# Designing a minibinder for a bacterial LysR regulator

The target is a bacterial LysR regulatory protein (HTH motif and LysR substrate-binding domain).

Target sequence: MLNISVRQLHYFLALVQAGSFSRAAEAIGVTQSTLSAAIQALEAELGATLIDRTGRRMQMLPAGEDFLARARDIVALIEELPEHARQAEHPLTTRLRMGVIPSIAPFLLPKVLPATAKAFPELQLTVREGLTRSLLESLRSGTLDVALVAHPYDLDEFEIAEIGRDPFLLAVRRDHALANRDSVEASDIDDQPFLLLETGHCLREHVMAAIGSKPAQMSGDVHATSIMTLVQLVQFGMGVTLLPQLAIKAGVTRGTDLSVVPYEGKYNFRSLVLAWRTNAARRNEFQLFANHLRSNCLQDV

Starting binder: MKVRIEIDIENIDGDQLFFLLVVRRRQKLSDEESAEVLKKLNRELEGKSPEEKREYLEKLNDAYGHITVENGRVVVEFDL

Computed backbone of the complex, before any changes:
């Protein structure tokens, strides 16, 4: 008879999260010897070694990496059981942990949260901002329930619901030659110094796809950490950029010397999507929340 | 509804900080006022180390309250 406990799985997950036995033991409130013994017992039950402890640092073995993915799924399903048992009659009345990317959260959530509070007054909403890669890992590990991110991106391992489209517009100084155009195409900006967010932002990659990925025309050593920094760099005459309509409608260009111009290039929008783990026990609840977002975030634009 | 918002202090910028301030405010800002606050916050945080950001957030918290730093994250909690 297989004798694997939920506690052993939680200890293993905590160890992987912390990266060391000492930090993991501290985080979960046990001694290192208790944690080590629990991991050894798990390994004995599996007939496989998950962690290499012979060096100065712990290292995950191949068997441990495969087990990690499965352990995350199992623990996530177990943790979903209380909410799943209740959701049939009372959806969105308990905890919902939502990740949101930085190019969405500050511009969308102030509009959406009041409507959410009205529709789901008992919901306990936790929002964590993070880059797409980090949020998707949190979905895999079960530390987030849903993530609000942007397409295109490799989301094949998740279930997704499309929330809406978010077009890009060209941002230039008001005195720029392009400022008075009715619209611009990629060829109109080929010779312009183009400003981008730092690597790691999905918005960076979407903008690069929209302009045709011409590195020679990019401002190589000047990378902005935020959309507002991009706005400031454009005002300084450092170049032009594409901004999502979501940010513009939230006011990032108001009170500036910038003009925004419709962009008619290929791939001139991103899709906002809500993602969650496949086969999630709460998937009907997540779809209900996605329907709420769809109805309330982009309807009035 | 109970809301908790968490942002990694290493990655927090002026747009995110403005979001935290606006989402719990009861007073409306005009579009012009919002643009000025956004500009100021981004200027204050641009190029700062996590420790410098923490210092600025403490000044804001002294003035406005309800902003804490927990385990390397900026946290705001409120009822809506």
């Amino acid at each position: 008879m297989l004798n694997i406990s939920v506690r052993q799985l939680h200890y293993f997950l905590a160890l992987v999260q912390a990266g060391s036995f000492s930090r993991a033991a501290e985080a979960i409130g046990v001694t290192q010897s208790t944690l080590s013994a629990a991991i050894q017992a798990l390994e004995a039950e599996l007939g496989a070694t998950l962690i290499d402890r012979t060096g100065r640092r712990m290292q995950m073995l191949p068997a441990g990496e495969d087990f990690l993915a499965r352990a995350r799924d199992i623990v996530a399903l177990i943790e979903e059981l209380p909410e799943h048992a209740r959701q049939a009659e009372h959806p969105l009345t308990t905890r919902l942990r939502m990740g949101v990317i930085p190019s969405i959260a500050p511009f969308l959530l102030p509009k959406v949260l009041p409507a959410t509070a009205k529709a789901f007054p008992e919901l306990q909403l936790t929002v964590r901002e993070g880059l797409t890669r980090s949020l998707l890992e949190s979905l895999r590990s079960g530390t987030l329930d849903v993530a609000l991110v942007a397409h295109p991106y490799d989301l094949d391992e998740f279930e997704i619901a499309e929330i809406g489209r978010d077009p890009f517009l060209l941002a230039v100084r008001r005195d720029h030659a392009l400022a008075n155009r009715d619209s611009v195409e990629a060829s109109d900006i080929d010779d312009q110094p183009f400003l981008l967010l730092e690597t790691g932002h999905c918005l960076r990659e979407h903008v690069m796809a929209a302009i045709g990925s011409k590195p020679a025309q990019m401002s190589g050593d000047v990378h902005a950490t935020s959309i507002m920094t991009l706005v400031q760099l454009v005002q300084f005459g450092m170049g032009v950029t594409l901004l999502p309509q979501l940010a513009i409608k939230a006011g990032v260009t108001r009170g500036t010397d910038l003009s925004v111009v419709p962009y008619e290039g290929k791939y001139n929008f991103r899709s906002l999507v809500l993602a969650w783990r496949t086969n999630a026990a709460r998937r009907n609840e997540f779809q209900l929340f996605a329907n709420h977002l769809r109805s309330n975030c982009l309807q009035d634009v | 509804m109970k809301v908790r918002i968490e942002i990694d202090i290493e990655n927090i910028d002026g747009d995110q900080l403005f979001f935290l301030l606006v989402v719990r405010r009861r007073q409306k800002l005009s579009d012009e006022e919002s643009a000025e606050v956004l500009k100021k916050l981004n200027r204050e945080l641009e190029g700062k180390s996590p420790e410098e950001k923490r210092e600025y957030l403490e000044k804001l918290n002294d003035a406005y309250g309800h902003i804490t730093v927990e385990n390397g994250r900026v946290v705001v909690e409120f009822d809506l």

All structures and outcomes here come from computation, and none has been measured in an experiment.

## Round 1: V23W and D31N

Binder V23, in helix 1, grazes target L113, while D31, in helix 2, forms a salt bridge with target R254. If the budget covers only variants that improve binding, does V23W with D31N qualify?

It doesn't; predicted binding goes down. W23 rests against target P110 and L113, and N31 hydrogen-bonds to the R254 backbone, but the salt bridge is gone. The lost charge or the tryptophan's bulk could be responsible.

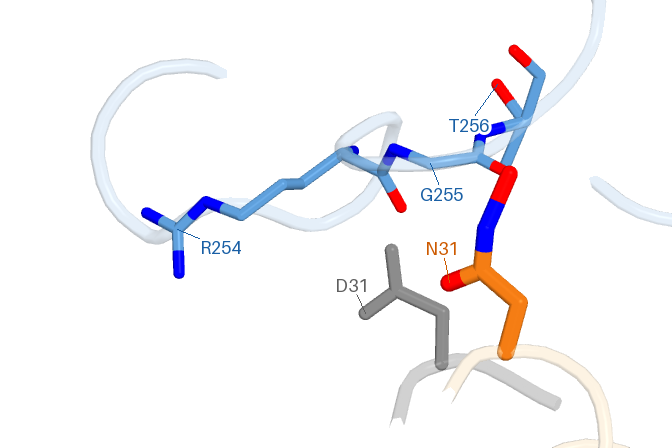
D31N near target R254, G255 and T256, with the old binder overlaid on the new pose, the old side chain gray, the new one orange and target residues blue. Each close-up shows one of several predicted models, with close polar atoms joined by dashes; some don't hold up in repeat predictions, and the text doesn't count them.

## Round 2: R4T, I5Y and D31E

In the binder's first strand, R4 pairs through its backbone with target L125 and V127, and I5 touches V127. D31 bridges to target R254. Is predicted binding lower or higher after R4T, I5Y and D31E?

Neither; it is essentially the same. T4 keeps the backbone pairing, and Y5 adds a hydrogen bond to target E129, but E31 hardly reaches R254. Gains and losses may cancel. The starting binder remains the parent sequence.

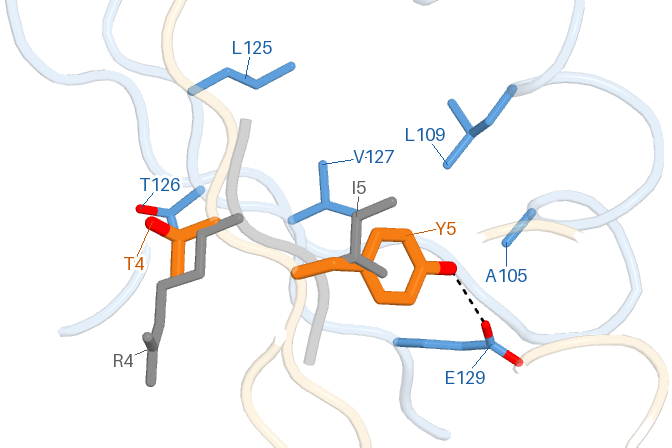
R4T and I5Y beside target L109, L125, T126, V127 and E129.

## Round 3: D15A, D31E and N42Q

Binder D15, in helix 1, hydrogen-bonds to the backbone of target I227 and M228. In helix 2, D31 pairs with target R254 and N42 hydrogen-bonds to S226. Are D15A, D31E and N42Q together favourable or unfavourable?

Favourable for predicted binding, and all three enter the parent sequence. A15 nestles against target P106, F107 and M228, E31 holds the salt bridge, and Q42 touches M228. Alanine plausibly suits this nonpolar patch better than a carboxylate, though its contribution is not isolated.

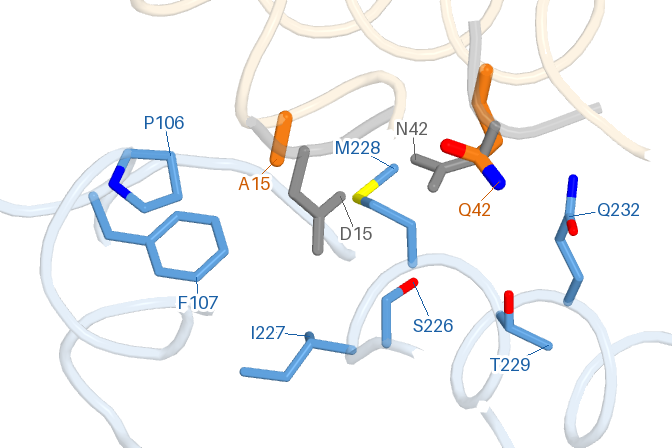
D15A and N42Q among target P106, F107, S226, M228 and Q232.

## Round 4: A35G and K39R

In binder helix 2, A35 leans on target R254 and K39 just brushes G255. Does A35G with K39R improve binding, or is it a liability?

It improves predicted binding, and both substitutions are kept. G35 makes little contact, while R39 hydrogen-bonds to the target's R254 backbone and lies against G255. Arginine's long reach may anchor this target loop, with glycine leaving it room.

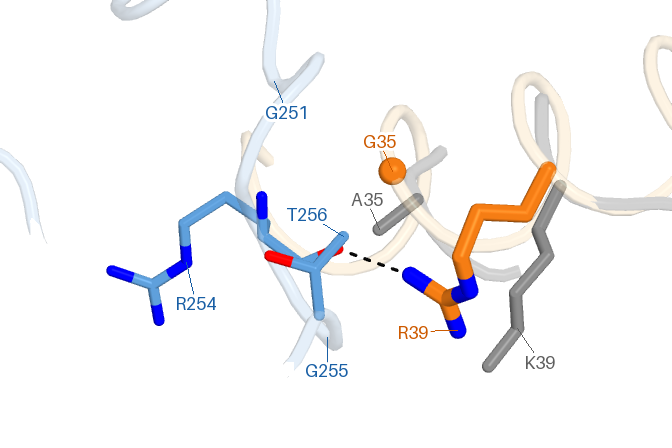
K39R and A35G next to target G251, R254, G255 and T256.

## Round 5: Q16H and E31Q

Binder Q16, in helix 1, hydrogen-bonds to target E129, and E31 lies against target K249 and R254. Would Q16H with E31Q earn a place on a budget reserved for better binders?

It wouldn't; predicted binding falls. H16 keeps the bond to E129, but Q31 loses K249. As in round 1, position 31 is neutralized beside positive target residues, which suggests that its charge helps, although the histidine may also cost something.

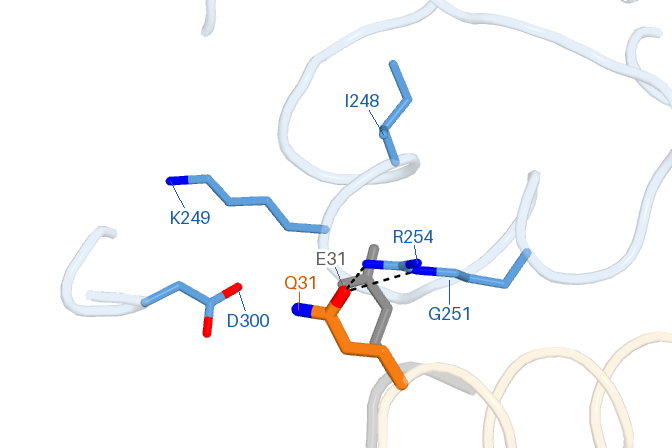
E31Q near target I248, K249, G251 and R254.

## Round 6: F19L and Q42L

Binder F19, in helix 1, covers target A105, P106, L109, P110 and V127. In the current parent sequence, Q42 touches target M228 and hydrogen-bonds to Q232. Do F19L and Q42L leave binding lower or higher?

Much lower, the prediction says. L19 loses V127, and L42 keeps only M228. Leucine cannot replace glutamine's hydrogen bond, a possible cause, though the two substitutions cannot be separated here.

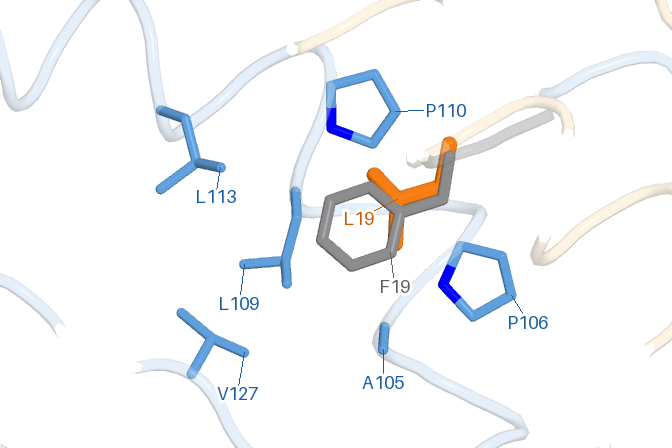
F19L against target A105, P106, L109, P110 and V127.

## Round 7: V3L and F19M

Binder V3, in the first strand, scarcely meets target L125, while F19 spans the nonpolar patch around target L109. Is V3L with F19M favourable or unfavourable for binding?

It is predicted to be favourable, and both join the parent sequence. L3 reaches target L113 and L125, probably filling space that valine leaves empty. M19 retains A105, P106, L109 and P110 but gives up V127, so losing that contact is unlikely to explain round 6 alone.

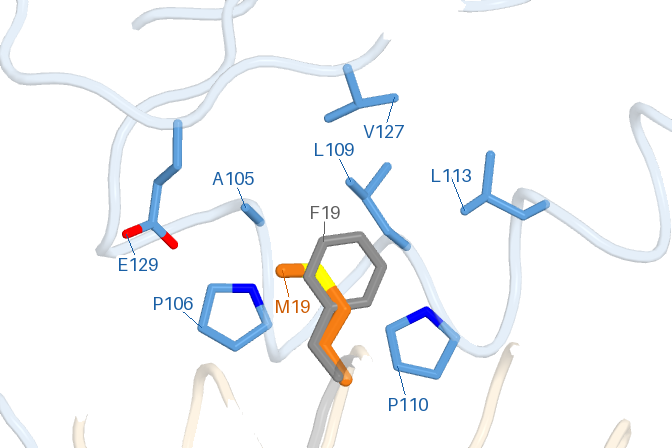
F19M with target A105, P106, L109, P110, L113 and V127.

## Round 8: E6H and I7L

In the binder's first strand, E6 pairs through its backbone with target V127 and E129 and touches R128. I7 rests on E129. Are E6H and I7L an improvement or a liability?

Neither; they are predicted to be neutral and are not kept. Both new residues make the same contacts as the old, consistent with the backbone doing much of the work here.

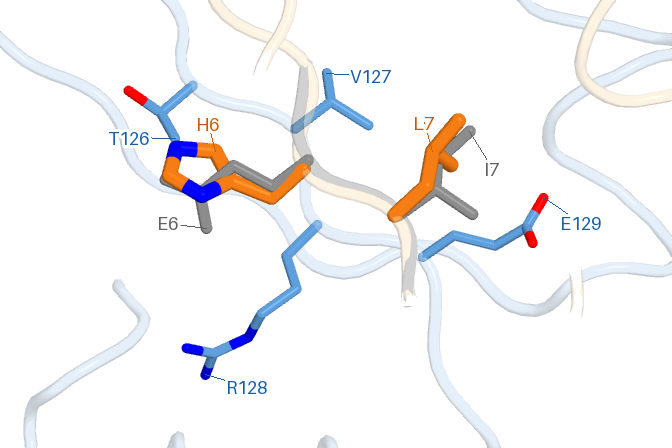
E6H and I7L along target T126, V127, R128 and E129.

## Round 9: D13N and S34Q

D13, in a binder loop, hydrogen-bonds to target S226 and touches M228. S34, in helix 2, skims target A250. If only gains in binding are worth paying for, does D13N with S34Q qualify?

It doesn't; computed binding drops. Q34 gains a hydrogen bond to the A250 backbone, but N13 loses the one to S226. Aspartate may be the better acceptor, or the longer glutamine may shift helix 2.

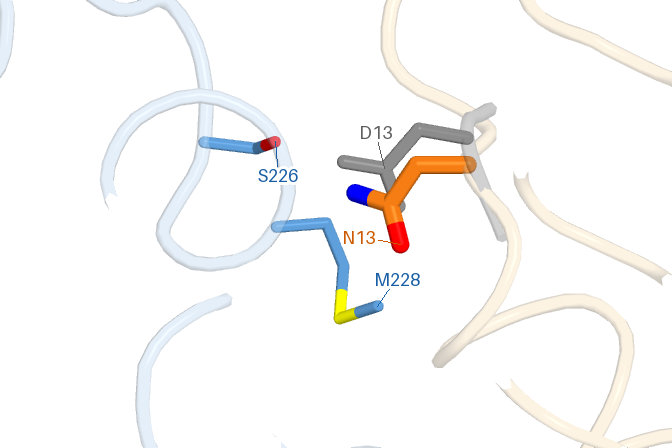
D13N beside target S226 and M228.

## Round 10: M1Y and G35E

Binder M1 sits among target T116, A117, P121, L123 and L125, and G35 lies close to target G251 and R254. Is binding lower or higher after M1Y and G35E?

It is predicted to be far lower. Y1 loses L125, while E35 presses against R254 and hydrogen-bonds to the G255 backbone. Binder F18 and V23 also lose target P110. Either larger side chain could be pushing the binder out of position.

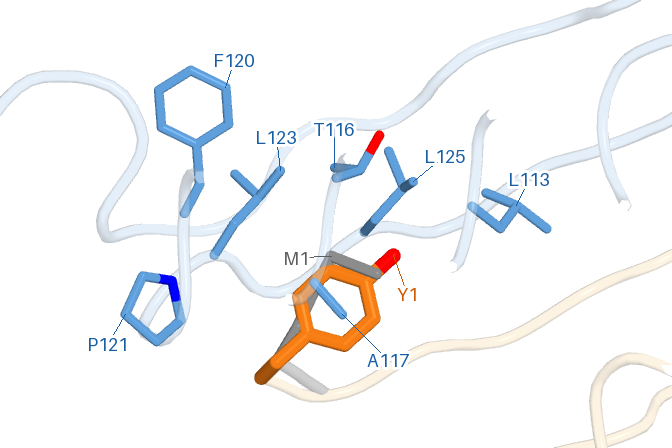
M1Y amid target T116, A117, P121, L123 and L125.

## Round 11: Q16H and Q42L

Binder Q16 hydrogen-bonds to target E129, and Q42 to target Q232. Is the combination of Q16H and Q42L favourable or unfavourable?

Strongly unfavourable for predicted binding. H16 keeps its bond, whereas L42 loses Q232 and binder D13 lets go of target S226 and M228. The large drop echoes round 6 and points toward Q42L, although Q16H also appears in a weaker variant in round 5.

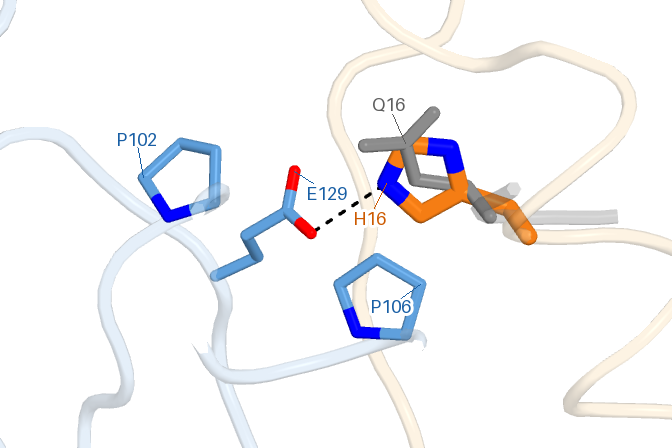
Q16H near target P102, P106 and E129.

## Round 12: D13N, E32D and S34Q

Binder D13 bonds to target S226. In helix 2, E32 forms a salt bridge with target R254 and S34 brushes A250. Do D13N, E32D and S34Q improve binding, or are they a liability?

They are a predicted liability. D32 keeps the salt bridge, Q34 bonds to the A250 backbone, and this time N13 keeps S226, so losing that bond cannot account for both this round and round 9. Binder E31 loses target K249 in both, but the contacts leave the cause unclear.

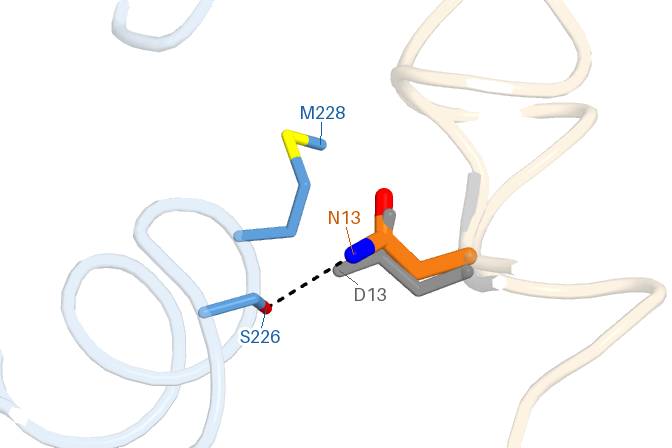
D13N with target S226 and M228.

## Round 13: E6W and L38N

Binder E6 pairs with the target strand beside R128, and L38, in helix 2, sits against target M228, G251 and V252. Does E6W with L38N merit a budget meant for tighter binders?

No; predicted binding falls sharply. W6 preserves the strand pairing, but N38 only grazes M228 and A250, and binder Q42 loses target Q232. A polar residue in leucine's hydrophobic seat is the likelier cause, though tryptophan may contribute.

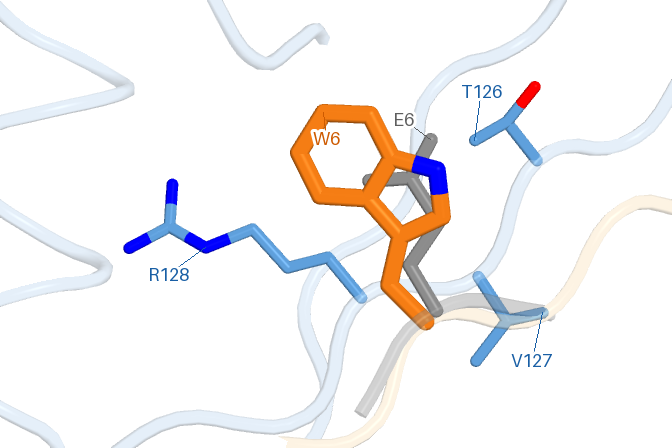
E6W beside target T126, V127 and R128.

## Round 14: A15V, L38F and L80M

Binder A15 meets target P106, F107 and M228, and L38 meets M228, G251 and V252. L80, in the last strand, touches target L113 and A117. Is binding lower or higher with A15V, L38F and L80M?

Lower, by the prediction. V15 keeps the same partners, F38 adds target A250 and M80 adds P114, yet binder D13 loses M228 and F18 loses P110. Extra bulk may crowd sites that are already filled.

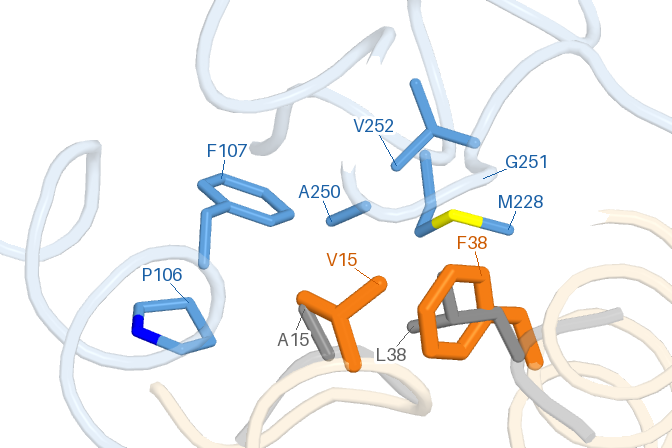
L38F and A15V around target P106, F107, M228, A250 and V252.

## Round 15: A15F and E32D

Binder A15 fits against target P106, F107 and M228, while E32 bridges to target R254. Is A15F with E32D favourable or unfavourable?

Very unfavourable for computed binding. F15 extends to target V252, but D32 has no stable partner and binder F18 loses target P110. The ring may wedge helix 1 away from the target, and the shorter acid may add to the loss.

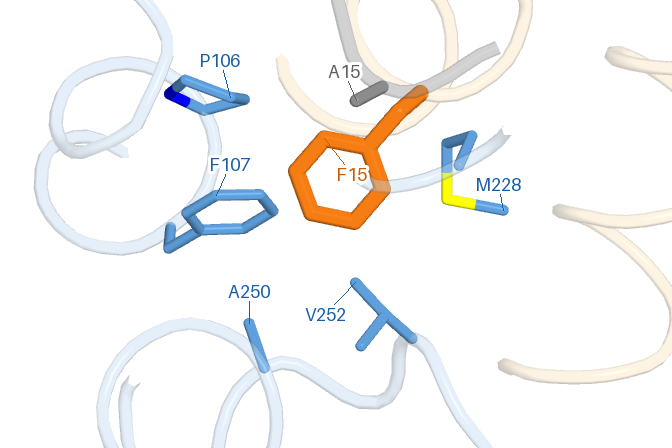
A15F among target P106, F107, M228, A250 and V252.

## Round 16: E32D, Q42L and P50V

Binder E32 pairs with target R254 and Q42 with target Q232, while P50, in helix 3, makes no lasting target contact. Do E32D, Q42L and P50V improve binding, or are they a liability?

They are a severe predicted liability. D32 keeps its salt bridge and V50 stays off the interface, but L42 again loses Q232, and binder L38 loses target M228. Every variant carrying Q42L falls steeply, which implicates that substitution, although it is never tried alone.

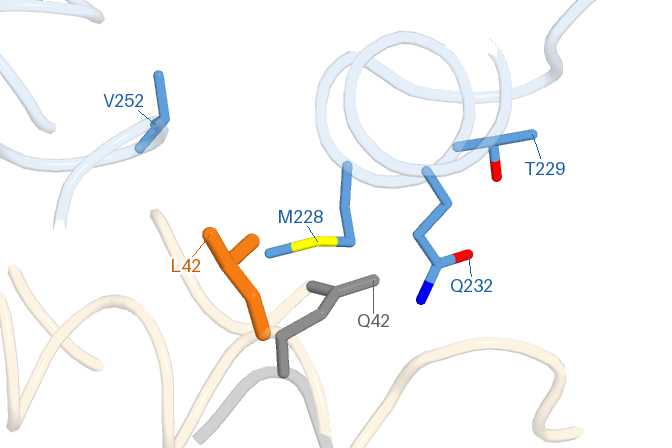
Q42L near target M228, T229, Q232 and V252.

## What the predictions favour

The best design is the parent sequence from round 7, carrying V3L, D15A, F19M, D31E, A35G, K39R and N42Q. It is predicted to bind far better than the starting binder.

Final binder: MKLRIEIDIENIDGAQLFMLLVVRRRQKLSEEESGEVLRKLQRELEGKSPEEKREYLEKLNDAYGHITVENGRVVVEFDL

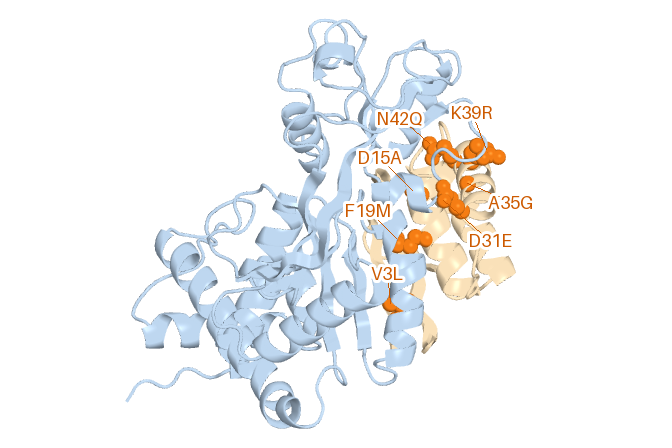
The final complex, with the target pale blue, the binder pale orange and side chains that differ from the start as orange spheres.

The predictions favour a first binder strand that pairs through its backbone with target L123 to E129, with M1 and L3 supplying flexible nonpolar side chains near target L125. Positions 4 to 7 appear more tolerant. In helix 1, they favour a small alanine at 15 against target P106, F107 and M228, and methionine at 19 over A105 to P110. Nearby, binder D13 and Q16 bond to target S226 and E129.

In helix 2, the preferred arrangement has glutamates at 31 and 32 facing target R254, glycine at 35, and arginine at 39 reaching the R254 backbone. Leucine at 38 rests on target M228 and V252, and glutamine at 42 bonds to Q232.

These preferences are inferred from combined substitutions. They argue against leucine at binder position 42, a polar residue at 38, a neutral one at 31, the pairing of D13N with S34Q, and added bulk at 1, 15 or 35, even when it brings new contacts.